# Fitting a helical binder to a cyclic nucleotide-binding protein

The surface our binder covers runs along a helix of a cyclic nucleotide-binding protein from Phyllobacteriaceae and extends onto a short neighboring helix and nearby strands. Much of it is nonpolar, with charges around the edges. The binder, 76 residues long, meets it with two helices. All structures and binding effects here are computed, not measured.

Target: MSTLRDEVEVLRKIPLFAAMDPAKLKLLAYASDKVEFEHGQVLFRQGDAGDSAFIVLSGVADIISESGGTEVVVAQLRDHALLGEMSVFCDIPRSATVRANGRLTALKIGKGYFLELIKEFPELASRIIRELAFRLAKTTADLAAAERAARH

Starting binder: SREEEEALDRHIGSMVQVARFLLAVARYLLREQAERGGQGAEEERELRAIAAFVRRPLAEILRLRRAVQERIRRRQ

Predicted structure:
């Protein structure tokens, strides 16, 4: 059984929230739900409307692009990764399917509360898009390397 | 296979969407900061740097997508 203090301590360890004001961190803990997924369970599907974001506490999340019934695992994200925030932050459909690879535990944050937090803490928004920009750059580089290898 | 190439194209298409939305979000945040009147020059500089940083990967993924789409067309 988790307490509010336990959830606040988990959130403090996440680099994205490390500088967050303690009062706001406590509110985030109140607004989040700890959720668990078994191997192969889907957190959300590509194309879905997004009503929440997730933060991985433990385990591995496969990031999957789907086309014509074919799945491509394009990234794997682990502890402290933020998932599904683009749908919530930008009000756009889920850009990928996210599936648990093994047992996965995450915190789930509702869209309305996530947006309120971003509005009250603009530096959080900047950190989120910086993190996503770095992830994009890394994924692009990995893809370019894989394409070069396939040509040989 | 053709199916694998099409899945790759959709993945790259999703990456394009993400890149473009990151640019749109940065623009939106710059607009919101200016309208509030409390924004510092440092925050503006950081947001512009993020936008500039995204443009390079976007250009690369667009090039990769063109290559994948050409392969798909040649297999028709």
């Amino acid at each position: 059984m988790s307490t509010l203090r336990d959830e606040v301590e988990v959130l403090r360890k996440i680099p994205l929230f490390a500088a967050m004001d303690p009062a706001k961190l406590k509110l985030l803990a109140y607004a989040s739900d700890k959720v668990e997924f078994e191997h192969g369970q889907v957190l959300f599907r590509q194309g879905d409307a997004g009503d929440s974001a997730f933060i991985v506490l433990s385990g591995v999340a496969d990031i999957i692009s789907e086309s014509g019934g074919t799945e491509v695992v394009v990234a794997q994200l682990r502890d402290h990764a933020l998932l599904g925030e683009m749908s919530v932050f930008c009000d756009i459909p889920r850009s990928a399917t996210v599936r648990a690879n093994g047992r996965l535990t995450a915190l789930k944050i509702g869209k309305g509360y996530f947006l309120e937090l971003i509005k009250e803490f603009p530096e959080l928004a900047s950190r989120i898009i910086r993190e996503l920009a770095f992830r994009l750059a890394k994924t692009t580089a990995d893809l370019a390397a894989a394409e070069r290898a396939a040509r040989h | 296979s053709r199916e694998e190439e099409e899945a790759l194209d959709r993945h790259i298409g999703s990456m394009v969407q993400v890149a473009r939305f990151l640019l749109a979000v940065a623009r939106y945040l710059l607009r919101e900061q200016a309208e509030r009147g409390g924004q510092g020059a440092e925050e503006e500089r950081e947001l512009r740097a993020i936008a500039a940083f995204v443009r390079r990967p976007l250009a690369e993924i667009l090039r990769l997508r063109r290559a994948v789409q050409e392969r798909i067309r040649r297999r028709q």

Each step changes binder residues in the template, the best design so far, and is judged against it.

## 1. Positions 14 and 26

On the first helix, Ser14 grazes target Ser95, and Ala26 grazes target Ile129. Do p.Ser14Tyr and p.Ala26Val make a stronger binder?

Yes, it is predicted to be stronger, and becomes the template. Tyr14 lies against target Ile63, Val74, Met86 and Ala96, while Val26 adds no contacts. The ring filling a nonpolar patch is the likelier cause, though neither change is tested alone.

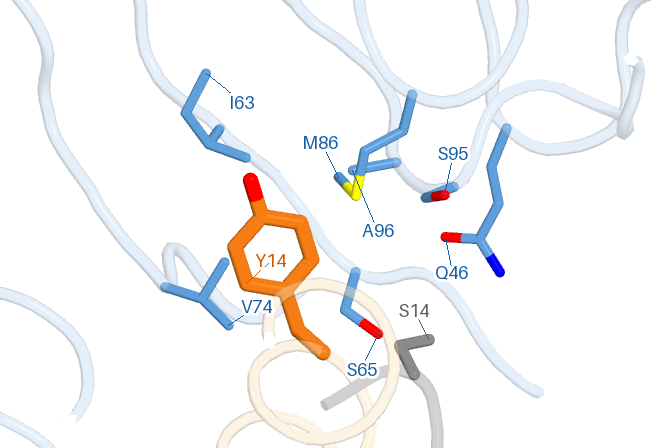
The p.Ser14Tyr change near target Ile63, Val74, Met86 and Ala96, with the old side chain gray, the new one orange and target residues blue. Here and below, any dashes link polar atoms that lie close in one sampled model; some don't hold up in repeat predictions, and the text doesn't count them.

## 2. Position 22

Leu22 rests on target Ile129, Leu132 and Ala133. Is p.Leu22Ile tolerated without loss of affinity?

Yes, predicted affinity even improves, and we carry the change forward. Ile22 keeps the same partners, so its different branching may simply fit them better.

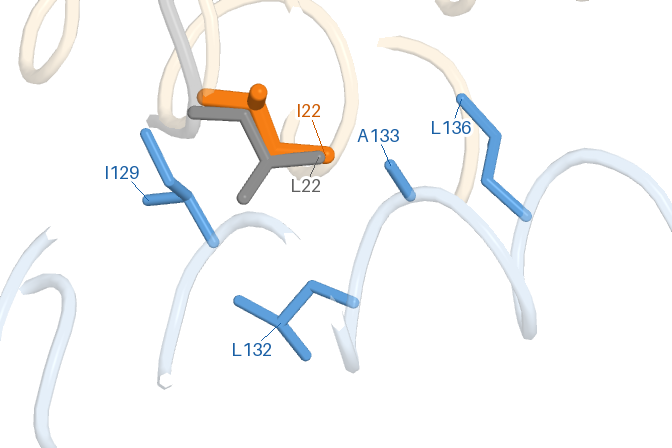
The p.Leu22Ile change beside target Ile129, Leu132 and Ala133.

## 3. Positions 15 and 54

Met15 spans target Leu136, Thr139, Thr140 and Leu143; Val54, on the second helix, meets target Ala133. Would p.Met15Leu with p.Val54Tyr make the binder better?

Probably not; the prediction is far worse. Leu15 misses Thr140, and Tyr54 reaches target Leu136. The ring may crowd a tight spot, but either change could be responsible.

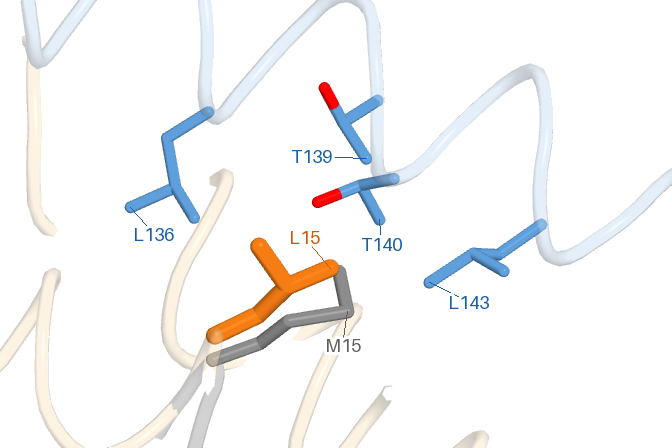
The p.Met15Leu change beside target Leu136, Thr139, Thr140 and Leu143.

## 4. Positions 21 and 53

Phe21 nestles among target Glu85, Met86, Phe89, Cys90 and Leu132; Phe53 covers target Ala133, Phe134 and Ala137. Would a variant with p.Phe21His and p.Phe53Met outcompete the template?

No, it is predicted to lose. His21 touches only target Met86 and Ile92, and Met53 gives up Ala137. A smaller, polar ring probably suits the greasy pocket poorly.

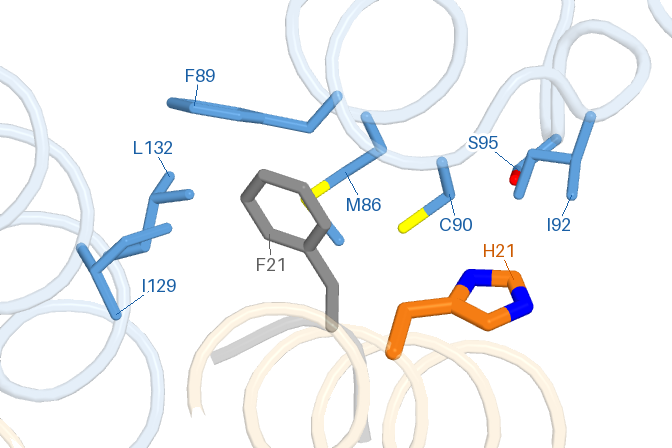
The p.Phe21His change near target Met86, Phe89 and Ile92.

## 5. Position 57

Pro57 sits against target Leu136, Ala137 and Thr140. Is the p.Pro57Ala variant a stronger binder?

No, it is predicted to bind about as well, so the template stays. Ala57 keeps only Leu136. Perhaps the other contacts matter little, or a more regular helix compensates.

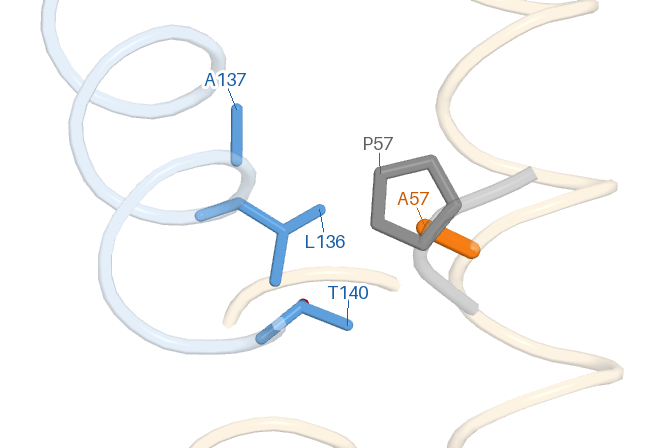
The p.Pro57Ala change beside target Leu136, Ala137 and Thr140.

## 6. Position 21

Return to Phe21, in its pocket by target Met86 and Phe89. Is p.Phe21Trp tolerated?

Yes, with predicted affinity about unchanged; we keep phenylalanine. Trp21 retains the pocket contacts, adds target Ile129 and hydrogen-bonds to the Met86 backbone. Binder Tyr14 and Ile22 lose contact with those same residues, which may cancel the gain.

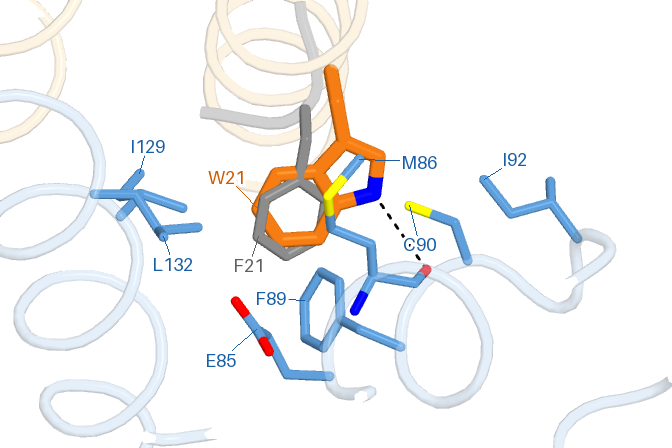
The p.Phe21Trp change among target Met86, Phe89, Ile129 and Leu132.

## 7. Positions 12 and 54

Ile12 only brushes target Leu143, and Val54 meets target Ala133. Would p.Ile12Trp with p.Val54Phe improve the binder?

Probably not; it looks far worse in the prediction. Trp12 reaches target Thr140, Leu143 and Ala144, and Phe54 adds target Leu136, yet binder Tyr14 loses part of its patch. The added bulk may push the binder out of position.

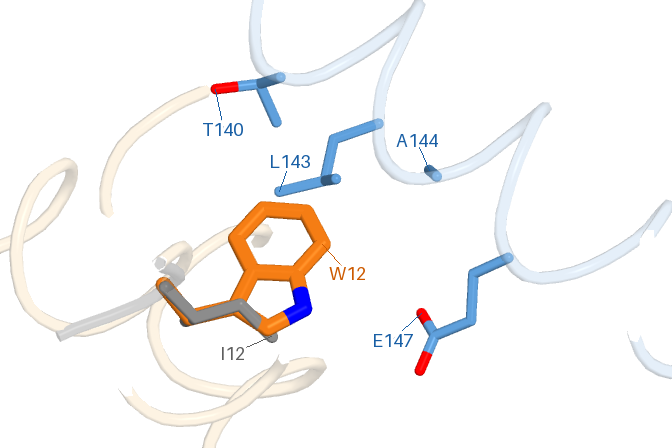
The p.Ile12Trp change beside target Thr140, Leu143 and Ala144.

## 8. Position 14

Tyr14 covers target Ile63, Val74, Met86 and Ala96. Would the p.Tyr14Pro variant outcompete the template?

No, it is expected to lose badly. Pro14 merely skims target Ile92, and binder Phe21 slips off target Glu85 and Met86. Proline removes the aromatic surface and probably distorts the helix too.

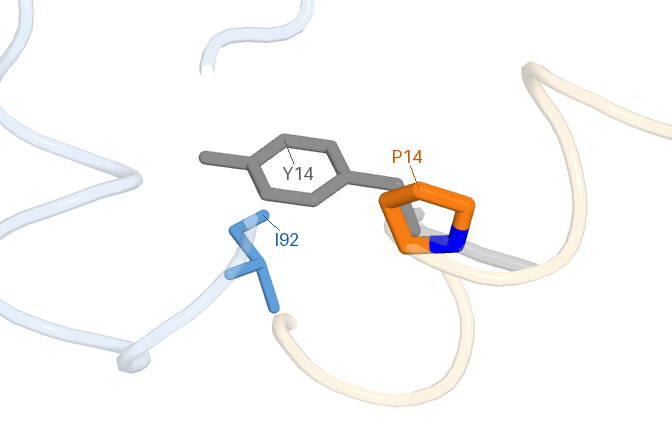
The p.Tyr14Pro change near target Ile92, with the old binder overlaid on the new pose.

## 9. Positions 54 and 71

Val54 contacts target Ala133, while Arg71 forms a salt bridge with target Glu147 near the like-charged target Arg151. Do p.Val54Lys and p.Arg71Met strengthen binding?

No, predicted binding is much weaker. Lys54 finds no stable partner, and Met71 trades the bridge for contact with target Ala150 and Arg151. Every replacement of Val54 so far fares badly, hinting that a compact nonpolar residue belongs there, but each comes with another change.

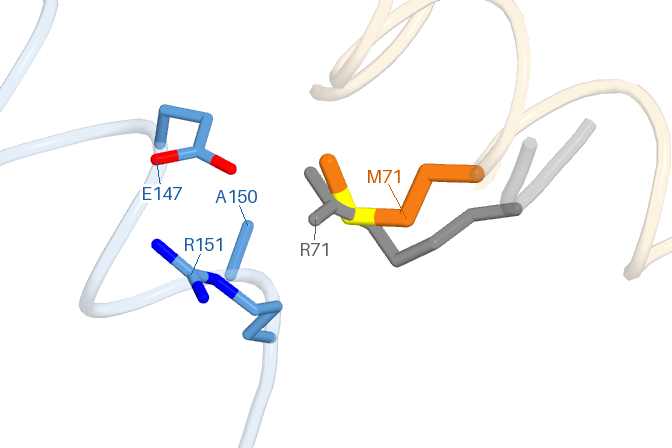
The p.Arg71Met change near target Glu147, Ala150 and Arg151.

## 10. Positions 53 and 61

Phe53 lies over target Ala133, Phe134 and Ala137, and Ile61 touches target Thr140. Are p.Phe53Glu and p.Ile61His tolerated?

Yes, computed affinity is about the same, and the template stands. His61 keeps Thr140, while Glu53 makes no lasting contact. Phe53 thus seems dispensable, which points toward His21 as the trouble in step 4.

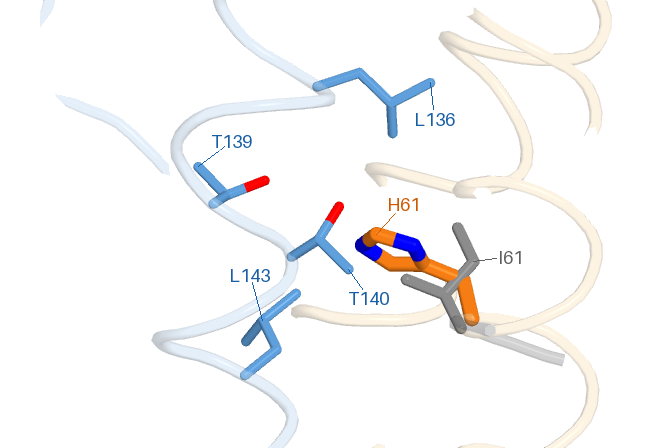
The p.Ile61His change near target Leu136 and Thr140.

## 11. Positions 19 and 50

Ala19 scarcely reaches target Leu136, and Ile50 leans on target Ile129. Would p.Ala19Met with p.Ile50Phe make a better binder?

Probably not; the modelled result is far worse. Met19 now presses on Leu136 and Phe50 keeps Ile129, but binder Tyr14 loses target Met86 and Ala96. One or both larger side chains may shift the binder.

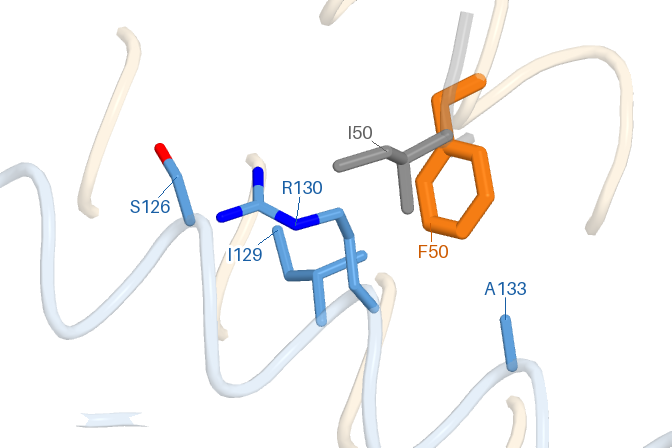
The p.Ile50Phe change near target Ile129 and Arg130.

## 12. Position 64

Leu64 lies against target Leu143, Ala144 and Glu147. Would the p.Leu64Ala variant outcompete the template?

No, it is predicted to fall far behind. Ala64 is left just grazing Leu143. With nothing else changed, we can infer that leucine's nonpolar bulk anchors this end of the interface.

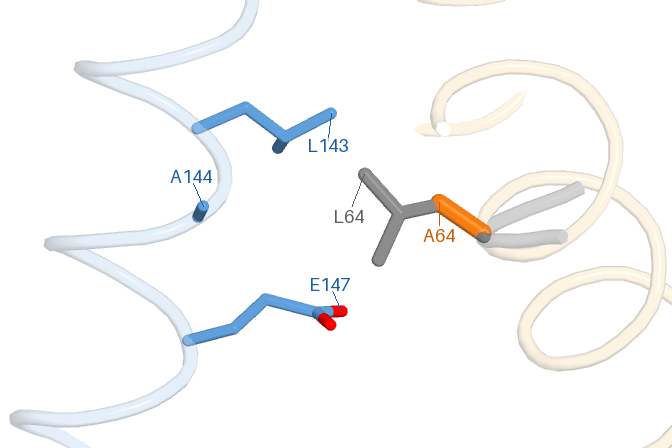
The p.Leu64Ala change beside target Leu143, Ala144 and Glu147.

## 13. Positions 57 and 60

Pro57 contacts target Leu136, Ala137 and Thr140, the last shared with binder Glu60. Do p.Pro57Lys and p.Glu60Ala give a stronger binder?

No, predicted binding is similar, and neither is kept. Lys57 retains Leu136, and Ala60 loses touch with the target. As in step 5, this stretch appears forgiving.

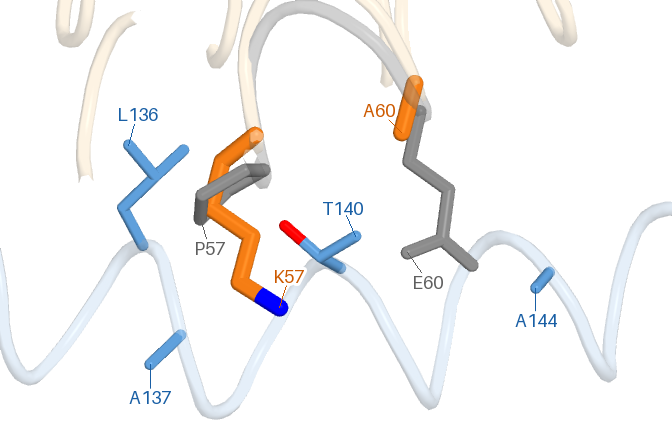
The p.Pro57Lys and p.Glu60Ala changes near target Leu136, Ala137 and Thr140.

## 14. Positions 14 and 25

Tyr14 occupies its patch by target Ile63 and Met86; Val25 touches target Phe89 and Ile129. Are p.Tyr14Phe and p.Val25Phe tolerated?

Yes, with expected affinity essentially unchanged, so we retain the template. Phe14 exchanges Met86 for target Ser95, and Phe25 keeps both partners. At position 14, the ring apparently matters more than the hydroxyl.

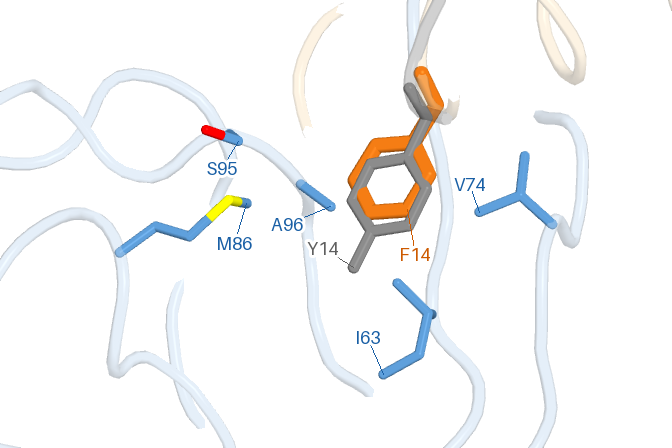
The p.Tyr14Phe change among target Ile63, Val74, Ser95 and Ala96.

## 15. Positions 21 and 28

Phe21 fills its pocket, and Tyr28 also touches that pocket's target Phe89. Would p.Phe21Ser with p.Tyr28Glu make the binder better?

Probably not; it is predicted to be far worse. Ser21 keeps only target Cys90, and Glu28 has no steady partner. Removing both rings likely uncovers the nonpolar surface, though we cannot apportion the loss.

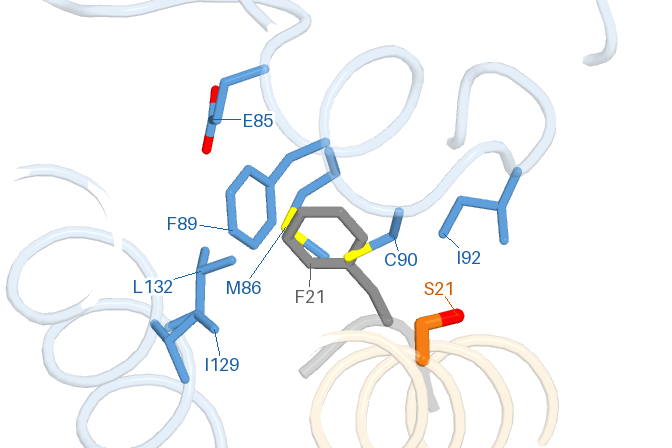
The p.Phe21Ser change near target Met86, Phe89 and Cys90.

## 16. Positions 10 and 12

Arg10 rests on target Ser67, and Ile12 brushes target Leu143. Would a variant with p.Arg10Gln and p.Ile12Leu outcompete the template?

Yes, the prediction says it would, and it becomes the template. Gln10 keeps Ser67, adds target Val72 and hydrogen-bonds to the backbone of target Ser65; Leu12 remains marginal. Elsewhere, binder Glu5 forms a salt bridge with target Arg151. The shorter amide may suit the strand edge, although the pair shares the credit.

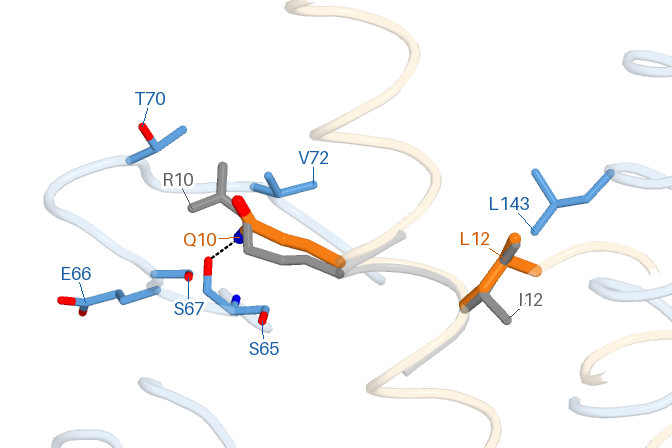
The p.Arg10Gln and p.Ile12Leu changes with target Ser65, Ser67, Val72 and Leu143.

## 17. Positions 11 and 43

His11 touches target Val74 and Leu143 and hydrogen-bonds to the Val74 backbone; Glu43 skims target Pro122. Do p.His11Thr and p.Glu43Gln strengthen binding?

No, the variant is predicted to bind about as well, and is not adopted. Thr11 keeps only its packing against Val74, and Gln43 makes no stable contact. The hydrogen bond seems expendable.

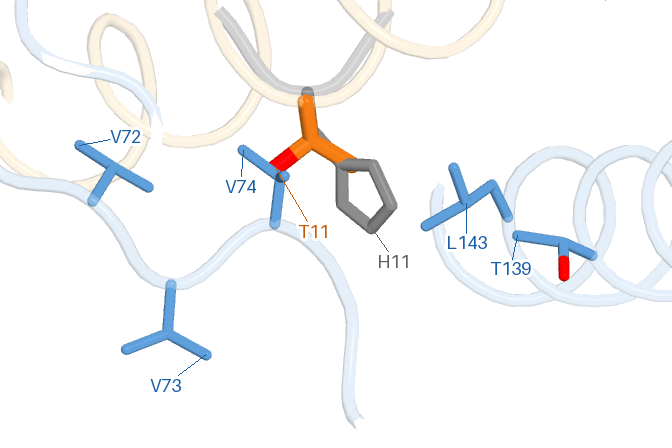
The p.His11Thr change near target Val74 and Leu143.

## What the target wants

The best design comes from step 16 and is predicted to bind far better than the start. It carries p.Arg10Gln, p.Ile12Leu, p.Ser14Tyr, p.Leu22Ile and p.Ala26Val.

Final binder: SREEEEALDQHLGYMVQVARFILAVVRYLLREQAERGGQGAEEERELRAIAAFVRRPLAEILRLRRAVQERIRRRQ

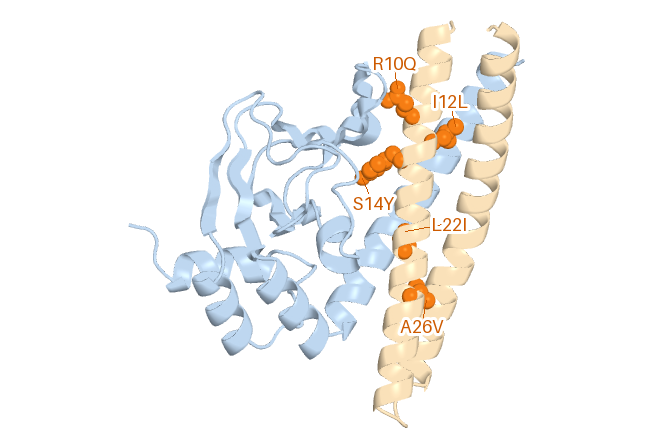
The final complex, with the target pale blue, the binder pale orange and side chains that differ from the start as orange spheres.

The predictions favor aromatic rings at binder positions 14 and 21, on either side of target Met86, isoleucine at 22 against target Ile129 and Leu132, and leucine at 64 against target Ala144 and Glu147. Paired changes suggest, less firmly, glutamine at 10 by the strands and a compact valine at 54 over target Ala133. Binder positions 11, 43, 53, 57, 60 and 61 appear flexible.

The predictions disfavor proline at 14, polar replacements at 21 and trimming 64 to alanine. They also counsel caution with added bulk at 12, 19, 50 and 54, where a new local contact may cost the fit elsewhere.